Designing a minibinder against a YjcQ family protein

The target is a YjcQ family protein from Negativicutes.

Target sequence: MDNFKIIYKILKVFEKNLDVEEPDWEDLTPKKLNISEVLWQNLIQMLIKAGYIDGIKITSTATGTYLTPINPQITLQGLQYLEENSMMRKAYRLAKGIKDITPGI

Starting binder sequence: SVKELVKKLIELMKKGEKITDEMIKLAIEIVEEIKKSKKAYKIARKVLKKYLGKKGYYINRTDYMVNIYIKAPNNELAVTFYHYRGGYLVQYSN

Backbone model:
């Protein structure tokens, strides 16, 4: 699976949850994304560090690194990333006459 | 009941300055109840919203983790159970 497609899917779940008073994060787990816990943790940490999401605490202990959600949310930078990515995909599709879209987003 | 556990934890956190062992034990018990039952999760969420409002808590129940976070005036506490690692992480500040 393309890590870019996984990142886009993660951010789309966060965007969806902006308009939800009590968001449901069940679709944003390693199992639901069909990726390893290691990859999931690395991607989430990358998104936090890039400033695309926040409200998740990163804790390193003797037994490993843990992600603790406190108020998980997408940032303005994350929303901008989605908008720019969406425009690029539309332009490519129109230019190529694309008949099909790959699953995963 | 998970309702009474959550109410007591909130009461203790609002009264206290520092996070105590009793508060941690209550939070772990709450997470254990939420692990067992989505109904317990929904009850806990309702109680948290009622006594803390929209910004004083976070709660989560997925196939990856069960998590409760409470922010009170002088302290905060998070307890998270991670299914695939089979353990609890307890985090707090005063």
């Amino acid at each position: 699976m393309d890590n870019f497609k996984i990142i886009y899917k993660i951010l789309k779940v966060f965007e969806k949850n902006l308009d939800v008073e009590e968001p449901d994060w069940e679709d944003l787990t390693p199992k639901k994304l069909n990726i390893s816990e290691v990859l999931w943790q690395n991607l989430i940490q990358m998104l936090i560090k890039a400033g695309y999401i926040d409200g998740i605490k990163i804790t390193s202990t003797a037994t490993g690194t843990y992600l603790t959600p406190i108020n998980p949310q997408i940032t303005l930078q994350g929303l901008q990333y989605l908008e720019e990515n969406s425009m690029m995909r539309k332009a490519y599709r129109l230019a190529k006459g694309i008949k099909d879209i790959t699953p995963g987003i | 009941s998970v309702k009474e556990l959550v109410k007591k934890l909130i009461e203790l956190m609002k009264k206290g300055e520092k996070i105590t062992d009793e508060m941690i034990k209550l939070a772990i018990e709450i997470v254990e109840e939420i692990k067992k039952s989505k109904k317990a999760y929904k009850i806990a969420r309702k109680v948290l919203k009622k006594y803390l409002g929209k910004k004083g808590y976070y709660i989560n129940r997925t196939d990856y983790m069960v998590n409760i976070y409470i922010k009170a005036p002088n302290n905060e506490l998070a307890v998270t159970f991670y299914h695939y690692r089979g353990g609890y992480l307890v985090q707090y500040s005063n």

None of these binders has been made or tested, so every structure and binding effect is a prediction.

1. The starting design is the current lead, and the first mutation is T62L. Binder T62, in strand 1, rests against target W25, E26 and T29. It seems from the prediction that this variant binds far less strongly than the current lead. No reliable complex emerges, so the reason is an inference: leucine may be too bulky for the space threonine fills.

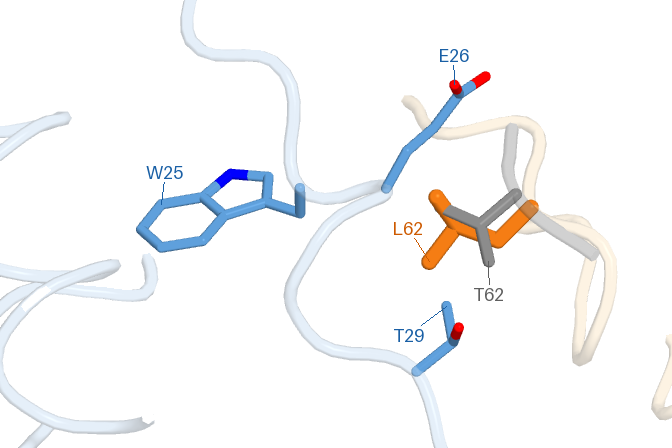
Binder mutation T62L, with the old side chain in gray, the new one in orange and target W25, E26 and T29 in blue. Each close-up shows one of several predicted models, with close polar atoms joined by dashes; the description keeps to bonds found in a majority of the models.

2. This variant combines Y58L, Y69F and A78L. Binder Y58, in strand 1, hydrogen-bonds to target W25 and lies against P69, I70 and P72. Binder Y69, in strand 2, touches target I70, and binder A78, in strand 3, grazes target T68. Following these mutations, the complex shows impaired predicted binding. Its geometry is uncertain. Losing the ring at position 58 is a plausible cause, but the mutations cannot be separated.

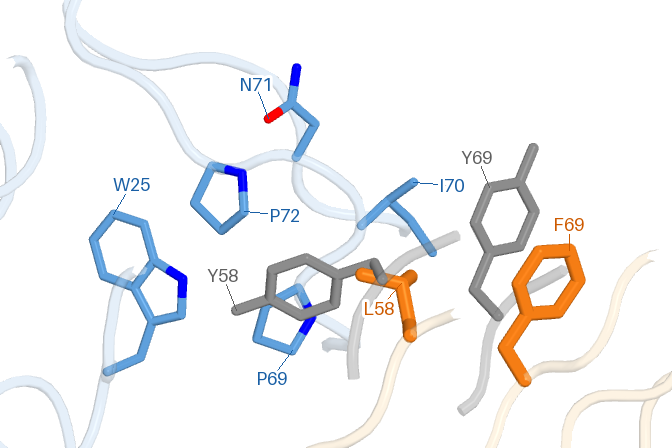
Y58L and Y69F with target W25, P69, I70 and P72.

3. Y84H changes a binder loop residue that only brushes target E37. The binder with Y84H is a predicted hit comparable to the current lead. Histidine brushes the same glutamate, which suggests that neither ring contributes much in this design. The mutation is not kept.

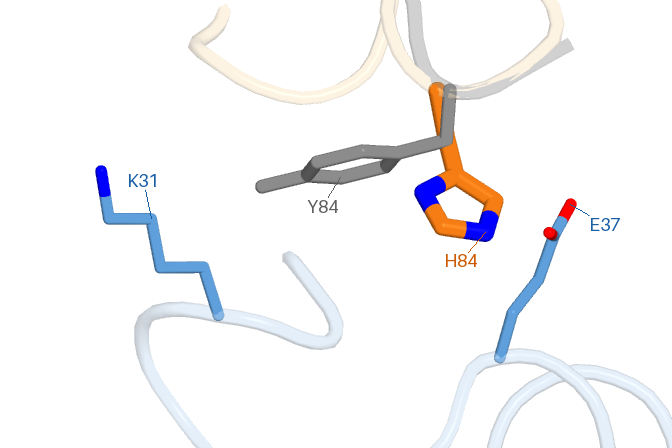
Y84H with target K31 and E37.

4. D63T replaces a binder loop aspartate that hydrogen-bonds to target T29 and touches T29 and K31. Relative to the current lead, predicted binding persists unchanged. The threonine turns to target E26, hydrogen-bonding through both backbone and side chain, while binder K38 loses its salt bridge to that glutamate. Gains and losses may cancel, and the starting design stays.

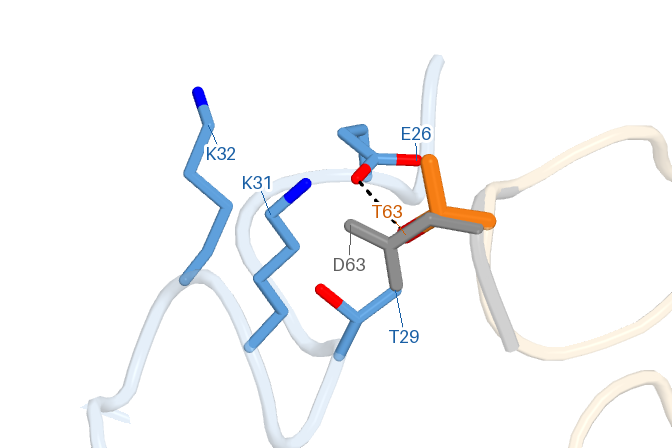
D63T with target E26, T29 and K31.

5. Y58F, D63S and Y64E come together. Binder Y58 and D63 hydrogen-bond to target W25 and T29, respectively. Binder Y64, in the loop, lies against target T29, P30, E37 and W40 and hydrogen-bonds to E37 and Q41. The combination is predicted to be highly beneficial for binding, and it becomes the current lead. Binder F58 gives up the hydrogen bond but nestles against target W25, P69, I70 and P72, a nonpolar patch suited to a phenyl ring. Binder S63 hydrogen-bonds to target E26 and T29, and binder E64 still reaches target T29, P30 and W40. Together these apparently outweigh placing E64 near the like charge of target E37 and losing binder K38's salt bridge, though no single mutation can take the credit.

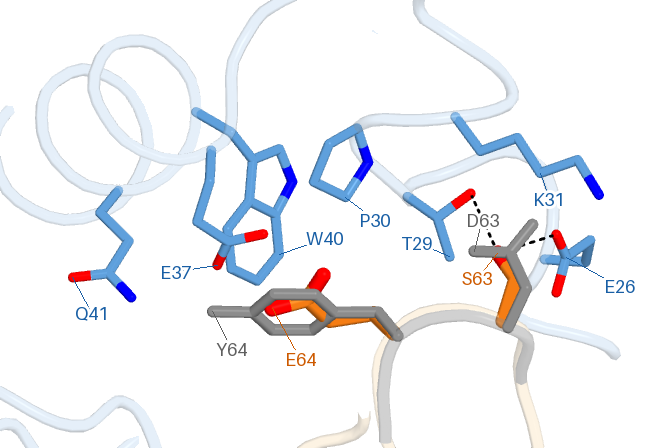
Y64E and D63S with target E26, T29, P30, E37 and W40.

6. S63A, E64D and R85Q all fall in binder loops. S63 hydrogen-bonds to target E26 and T29, and binder E64 touches target T29, P30 and W40. Binder R85 hydrogen-bonds to the target backbone at T63 and T65 and leans on target Y66. It seems from the model that this variant binds far less strongly than the current lead. It has no dependable placement. Removing the serine hydroxyl while shortening the other side chains may leave the loops poorly anchored.

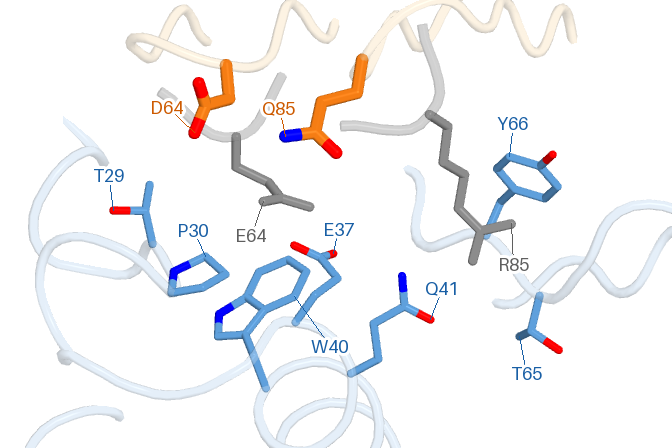
E64D and R85Q, laid onto the earlier design's pose, with target T29, P30, W40, T65 and Y66.

7. L89I alters a binder residue in strand 4 that sits against target Y66. Following L89I, the modelled complex shows greatly impaired binding. Isoleucine still touches target Y66, but binder S63 loses its hydrogen bond to target T29, and binder Y82 loses its packing against target L67 and its hydrogen bond to T68. Branching closer to the backbone may shift how the whole sheet sits.

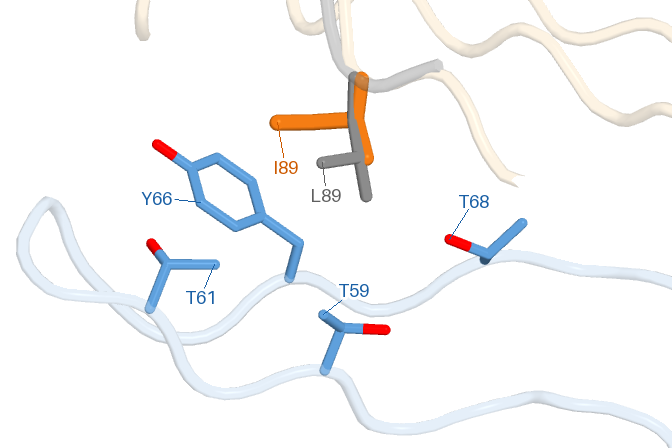
L89I with target T59, Y66 and T68.

8. R85N shortens the binder arginine that reaches the backbone of target T63 and T65 and the ring of Y66. The binder with R85N is expected to be a hit comparable to the current lead. Asparagine only skims target Y66, while binder S63 gains a contact with target K31. The arginine's hydrogen bonds appear dispensable, perhaps because water can replace them. The mutation is not carried forward.

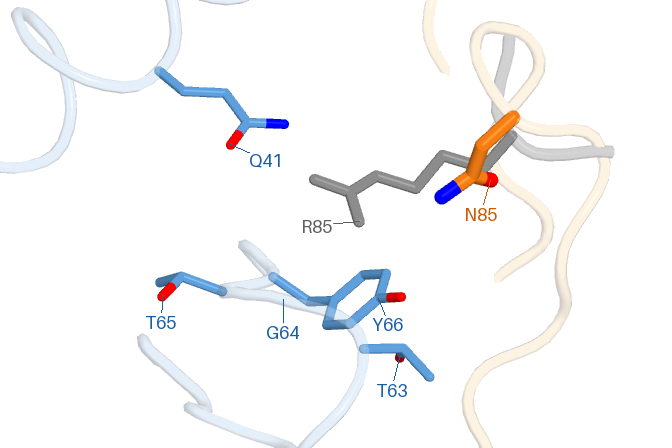
R85N with target T63, T65 and Y66.

9. Y82M changes strand 3, where binder Y82 lies against target Y66 and L67 and hydrogen-bonds to the L67 backbone and to T68. Relative to the current lead, computed binding deteriorates sharply. Methionine retains only the contact with target Y66. The site probably needs both things tyrosine offers: a rigid ring for packing and a hydroxyl for hydrogen bonding.

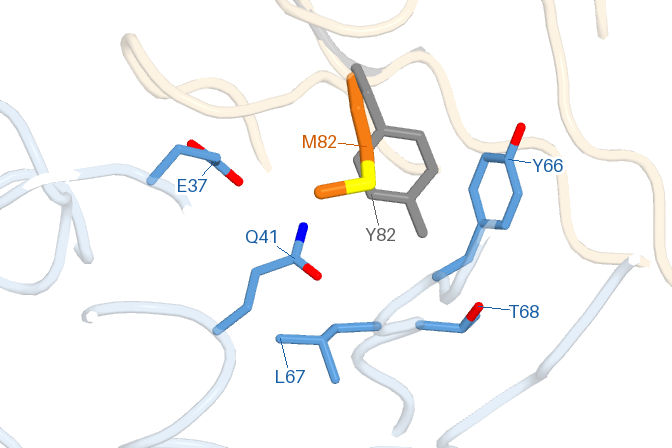
Y82M with target Y66, L67 and T68.

10. S63R replaces the binder serine that hydrogen-bonds to target E26 and T29. Relative to the current lead, S63R is predicted to be very detrimental to binding. Arginine forms a salt bridge with target E26, but it loses the bond to T29 and brings its positive charge near target K31. The new salt bridge apparently cannot pay for the repulsion and added bulk.

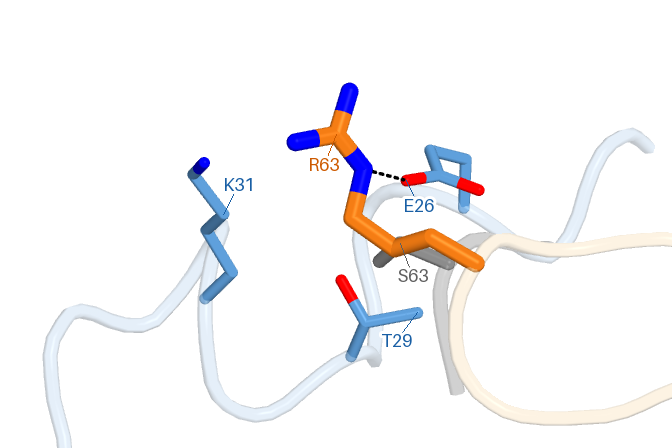
S63R with target E26, T29 and K31.

11. This variant carries M65V, Y69W and Y82T. Binder M65 and Y69, in strand 2, touch target P69 and I70, respectively, and binder Y82 engages target Y66, L67 and T68. It seems that predicted binding is far weaker than for the current lead. No trustworthy arrangement is found. Given Y82M, removing that tyrosine could be enough, although the other mutations may contribute.

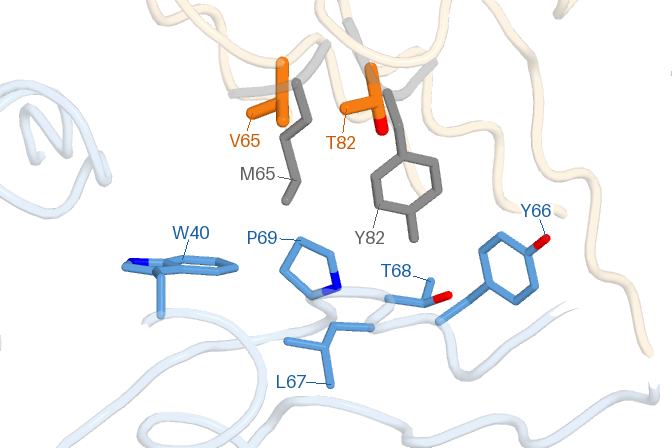
Y82T and M65V with target Y66, L67, T68 and P69.

12. S63H, E64Y and R85L change the binder loop residues that meet target E26 and T29, the surface around target P30 and W40, and target T63, T65 and Y66. Following these mutations, the complex shows severely impaired predicted binding. Binder H63 bonds to target E26 but not T29, binder Y64 covers target P30 and W40 and bonds to Q41, and binder L85 keeps only target Y66. Binder Y82 also stops packing against target L67. As with S63R, a large residue at 63 may unsettle the loop, but its effect is not isolated.

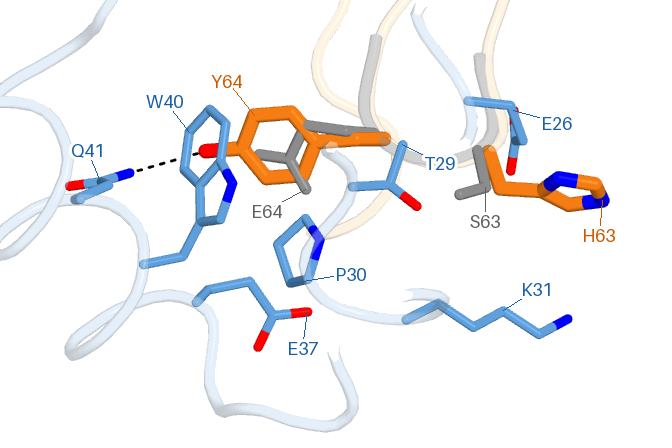
E64Y and S63H with target E26, T29, P30, W40 and Q41.

13. E64Q, Y69I and E76Y are combined. Binder E64 touches target T29, P30 and W40 near E37, binder Y69 meets target I70, and binder E76, in strand 3, scarcely reaches target K57. Relative to the current lead, modelled binding is essentially unchanged. Binder Q64 keeps the packing and hydrogen-bonds to target E37, while binder I69 and Y76 retain their predecessors' contacts. Binder Q91 gains a hydrogen bond to target K57, but binder F58, N67 and Q91 lose packing against target W25, P69 and T68, respectively. These effects may offset each other, and the variant is not kept.

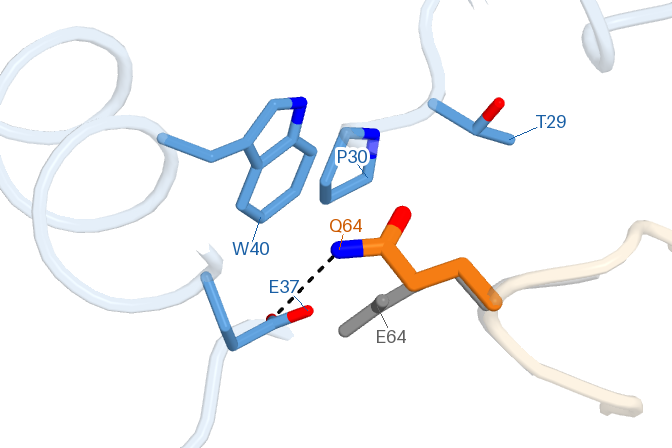
E64Q with target T29, P30, E37 and W40.

14. Y69M, E76L and Y82D replace binder residues that respectively touch target I70, graze target K57 and engage target Y66 through T68. The binder with these mutations is a far weaker predicted hit than the current lead. Its position on the target is unresolved. Y82D is the likeliest cause, since it exchanges a well-packed ring for a short, charged group, but it is not tested alone.

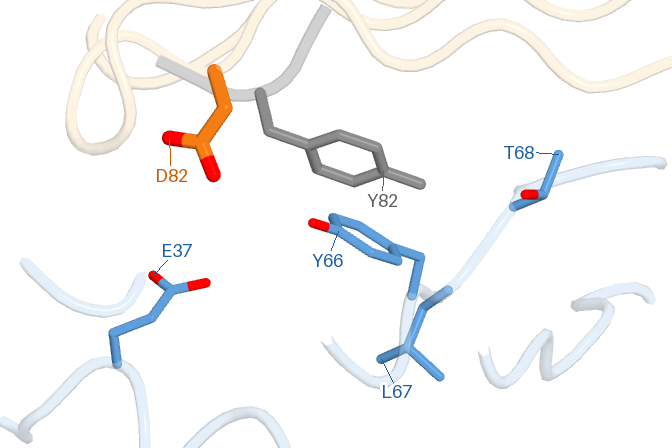
Y82D with target Y66, L67 and T68.

15. K54E reverses a charge in a binder loop. K54 pairs with target E21 in the starting design but has no stable partner in the current lead. K54E is predicted to be neutral for binding. Glutamate finds no lasting contact either, and binder K49 loses its salt bridge to target E22, which suggests that this bridge matters little. The current lead stands.

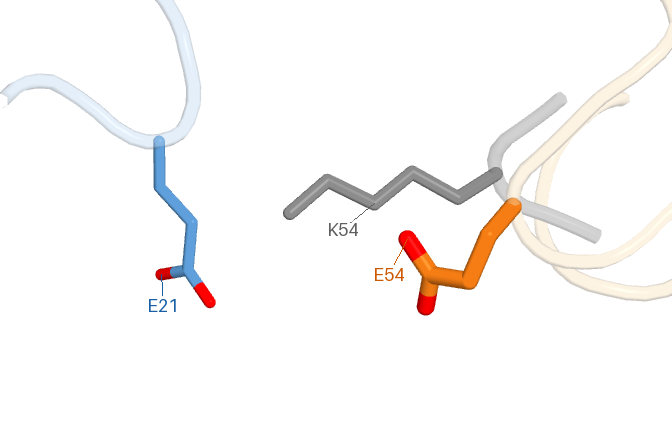
K54E with target E21.

16. F58V, S63Y and M65L are made together. Binder F58 covers target W25, P69, I70 and P72, binder S63 bonds to target E26 and T29, and binder M65 touches target P69. It seems from the computation that this variant binds far less strongly than the current lead. Its contacts cannot be assigned reliably. Valine may underfill the nonpolar patch, and tyrosine may crowd the loop.

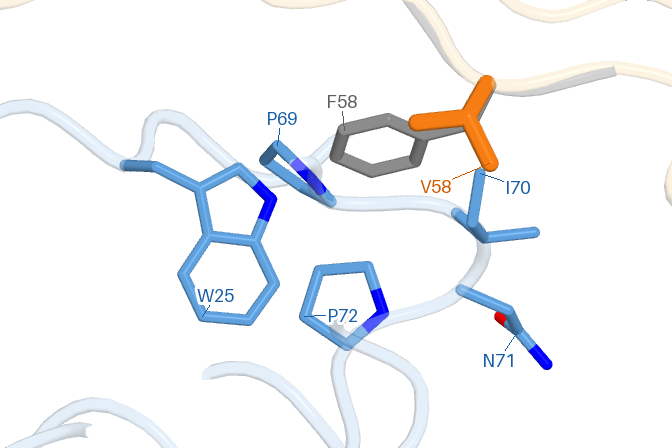
F58V, laid onto the earlier design's pose, with target W25, P69, I70 and P72.

17. This variant has R45H, T62R and T80S. Binder R45, in helix 3, forms a salt bridge with target E22, binder T62 rests on target W25, E26 and T29, and binder T80, in strand 3, brushes target T68. Following these mutations, the complex shows greatly impaired computed binding. No convincing binding mode appears. The result echoes T62L and suggests limited room at 62, though losing the arginine at 45 may also matter.

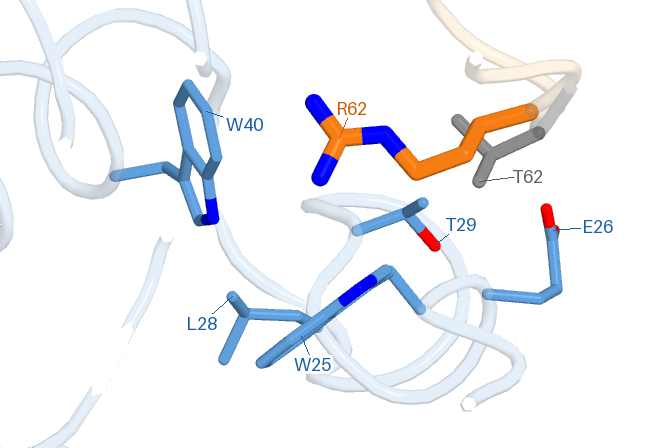
T62R with target W25, E26 and T29.

18. E64D alone shortens the binder glutamate that touches target T29, P30 and W40. The binder with E64D is a weaker predicted hit than the current lead. Aspartate remains near the negative charge of target E37 but no longer reaches W40. Binder S63 also loses its bond to target T29, and binder Q91 its packing against target T68. Because the charge is unchanged, length is the probable explanation.

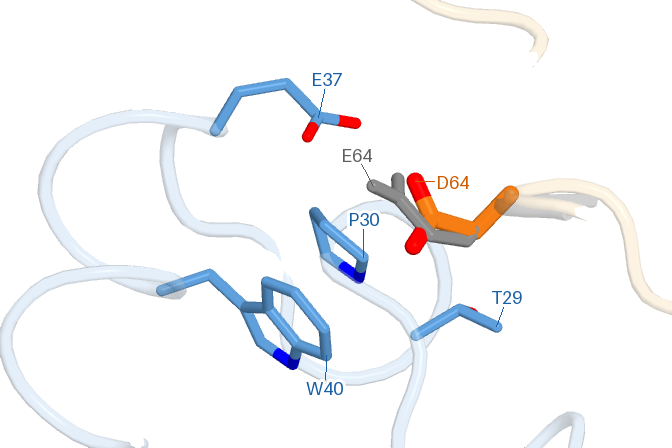
E64D with target T29, P30, E37 and W40.

19. Q91D changes strand 4, where binder Q91 hydrogen-bonds to target T59 and T68 and rests against T68. Relative to the current lead, predicted binding improves, and the mutation is kept. Aspartate gives up those contacts to lie against target K57 and form a salt bridge with it. Pairing with this lysine's charge appears to be worth more than the neutral hydrogen bonds it replaces.

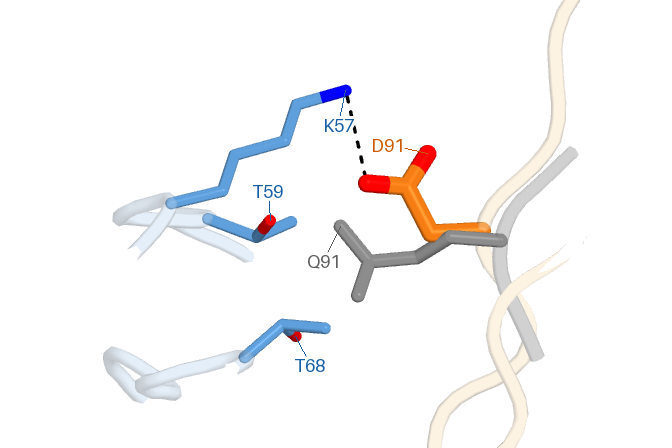
Q91D with target K57, T59 and T68.

The best design overall is variant 19, which carries Y58F, D63S, Y64E and Q91D and is predicted to bind far better than the starting design.

Final binder sequence: SVKELVKKLIELMKKGEKITDEMIKLAIEIVEEIKKSKKAYKIARKVLKKYLGKKGYFINRTSEMVNIYIKAPNNELAVTFYHYRGGYLVDYSN

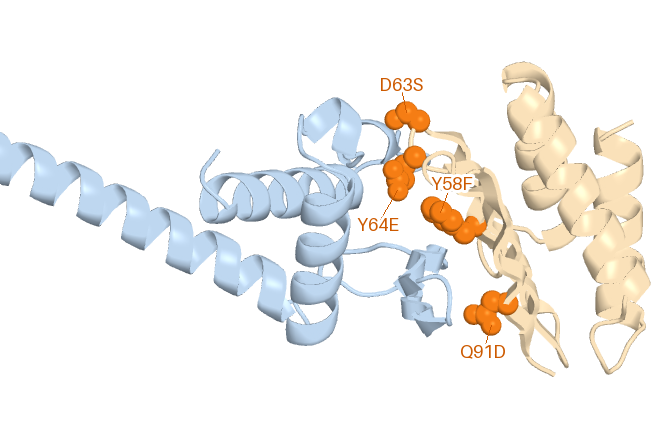
The whole final complex, with the target in pale blue, the binder in pale orange and the side chains that differ from the start as orange spheres.

The predictions favor a binder with aromatic anchors at positions 58 and 82. Phenylalanine at 58 suits the nonpolar patch of target W25, P69, I70 and P72, although this position is only changed in combinations. Tyrosine at 82 supplies packing and hydrogen bonds along target Y66, L67 and T68. Nearby, binder position 89 favors leucine over isoleucine, and an aspartate at 91 complements target K57.

Along the target surface from W25 to W40, the predictions favor closely matched side-chain sizes: a compact threonine at binder position 62, a small hydrogen-bonding residue such as serine at 63, and glutamate or perhaps glutamine at 64, long enough to reach target W40. Binder positions 54, 84 and 85 tolerate the single mutations tried. The changes to avoid, on these predictions, are bulk at 62 or 63, a shortened acid at 64, loss of the tyrosine at 82 and probably an aliphatic replacement for the ring at 58.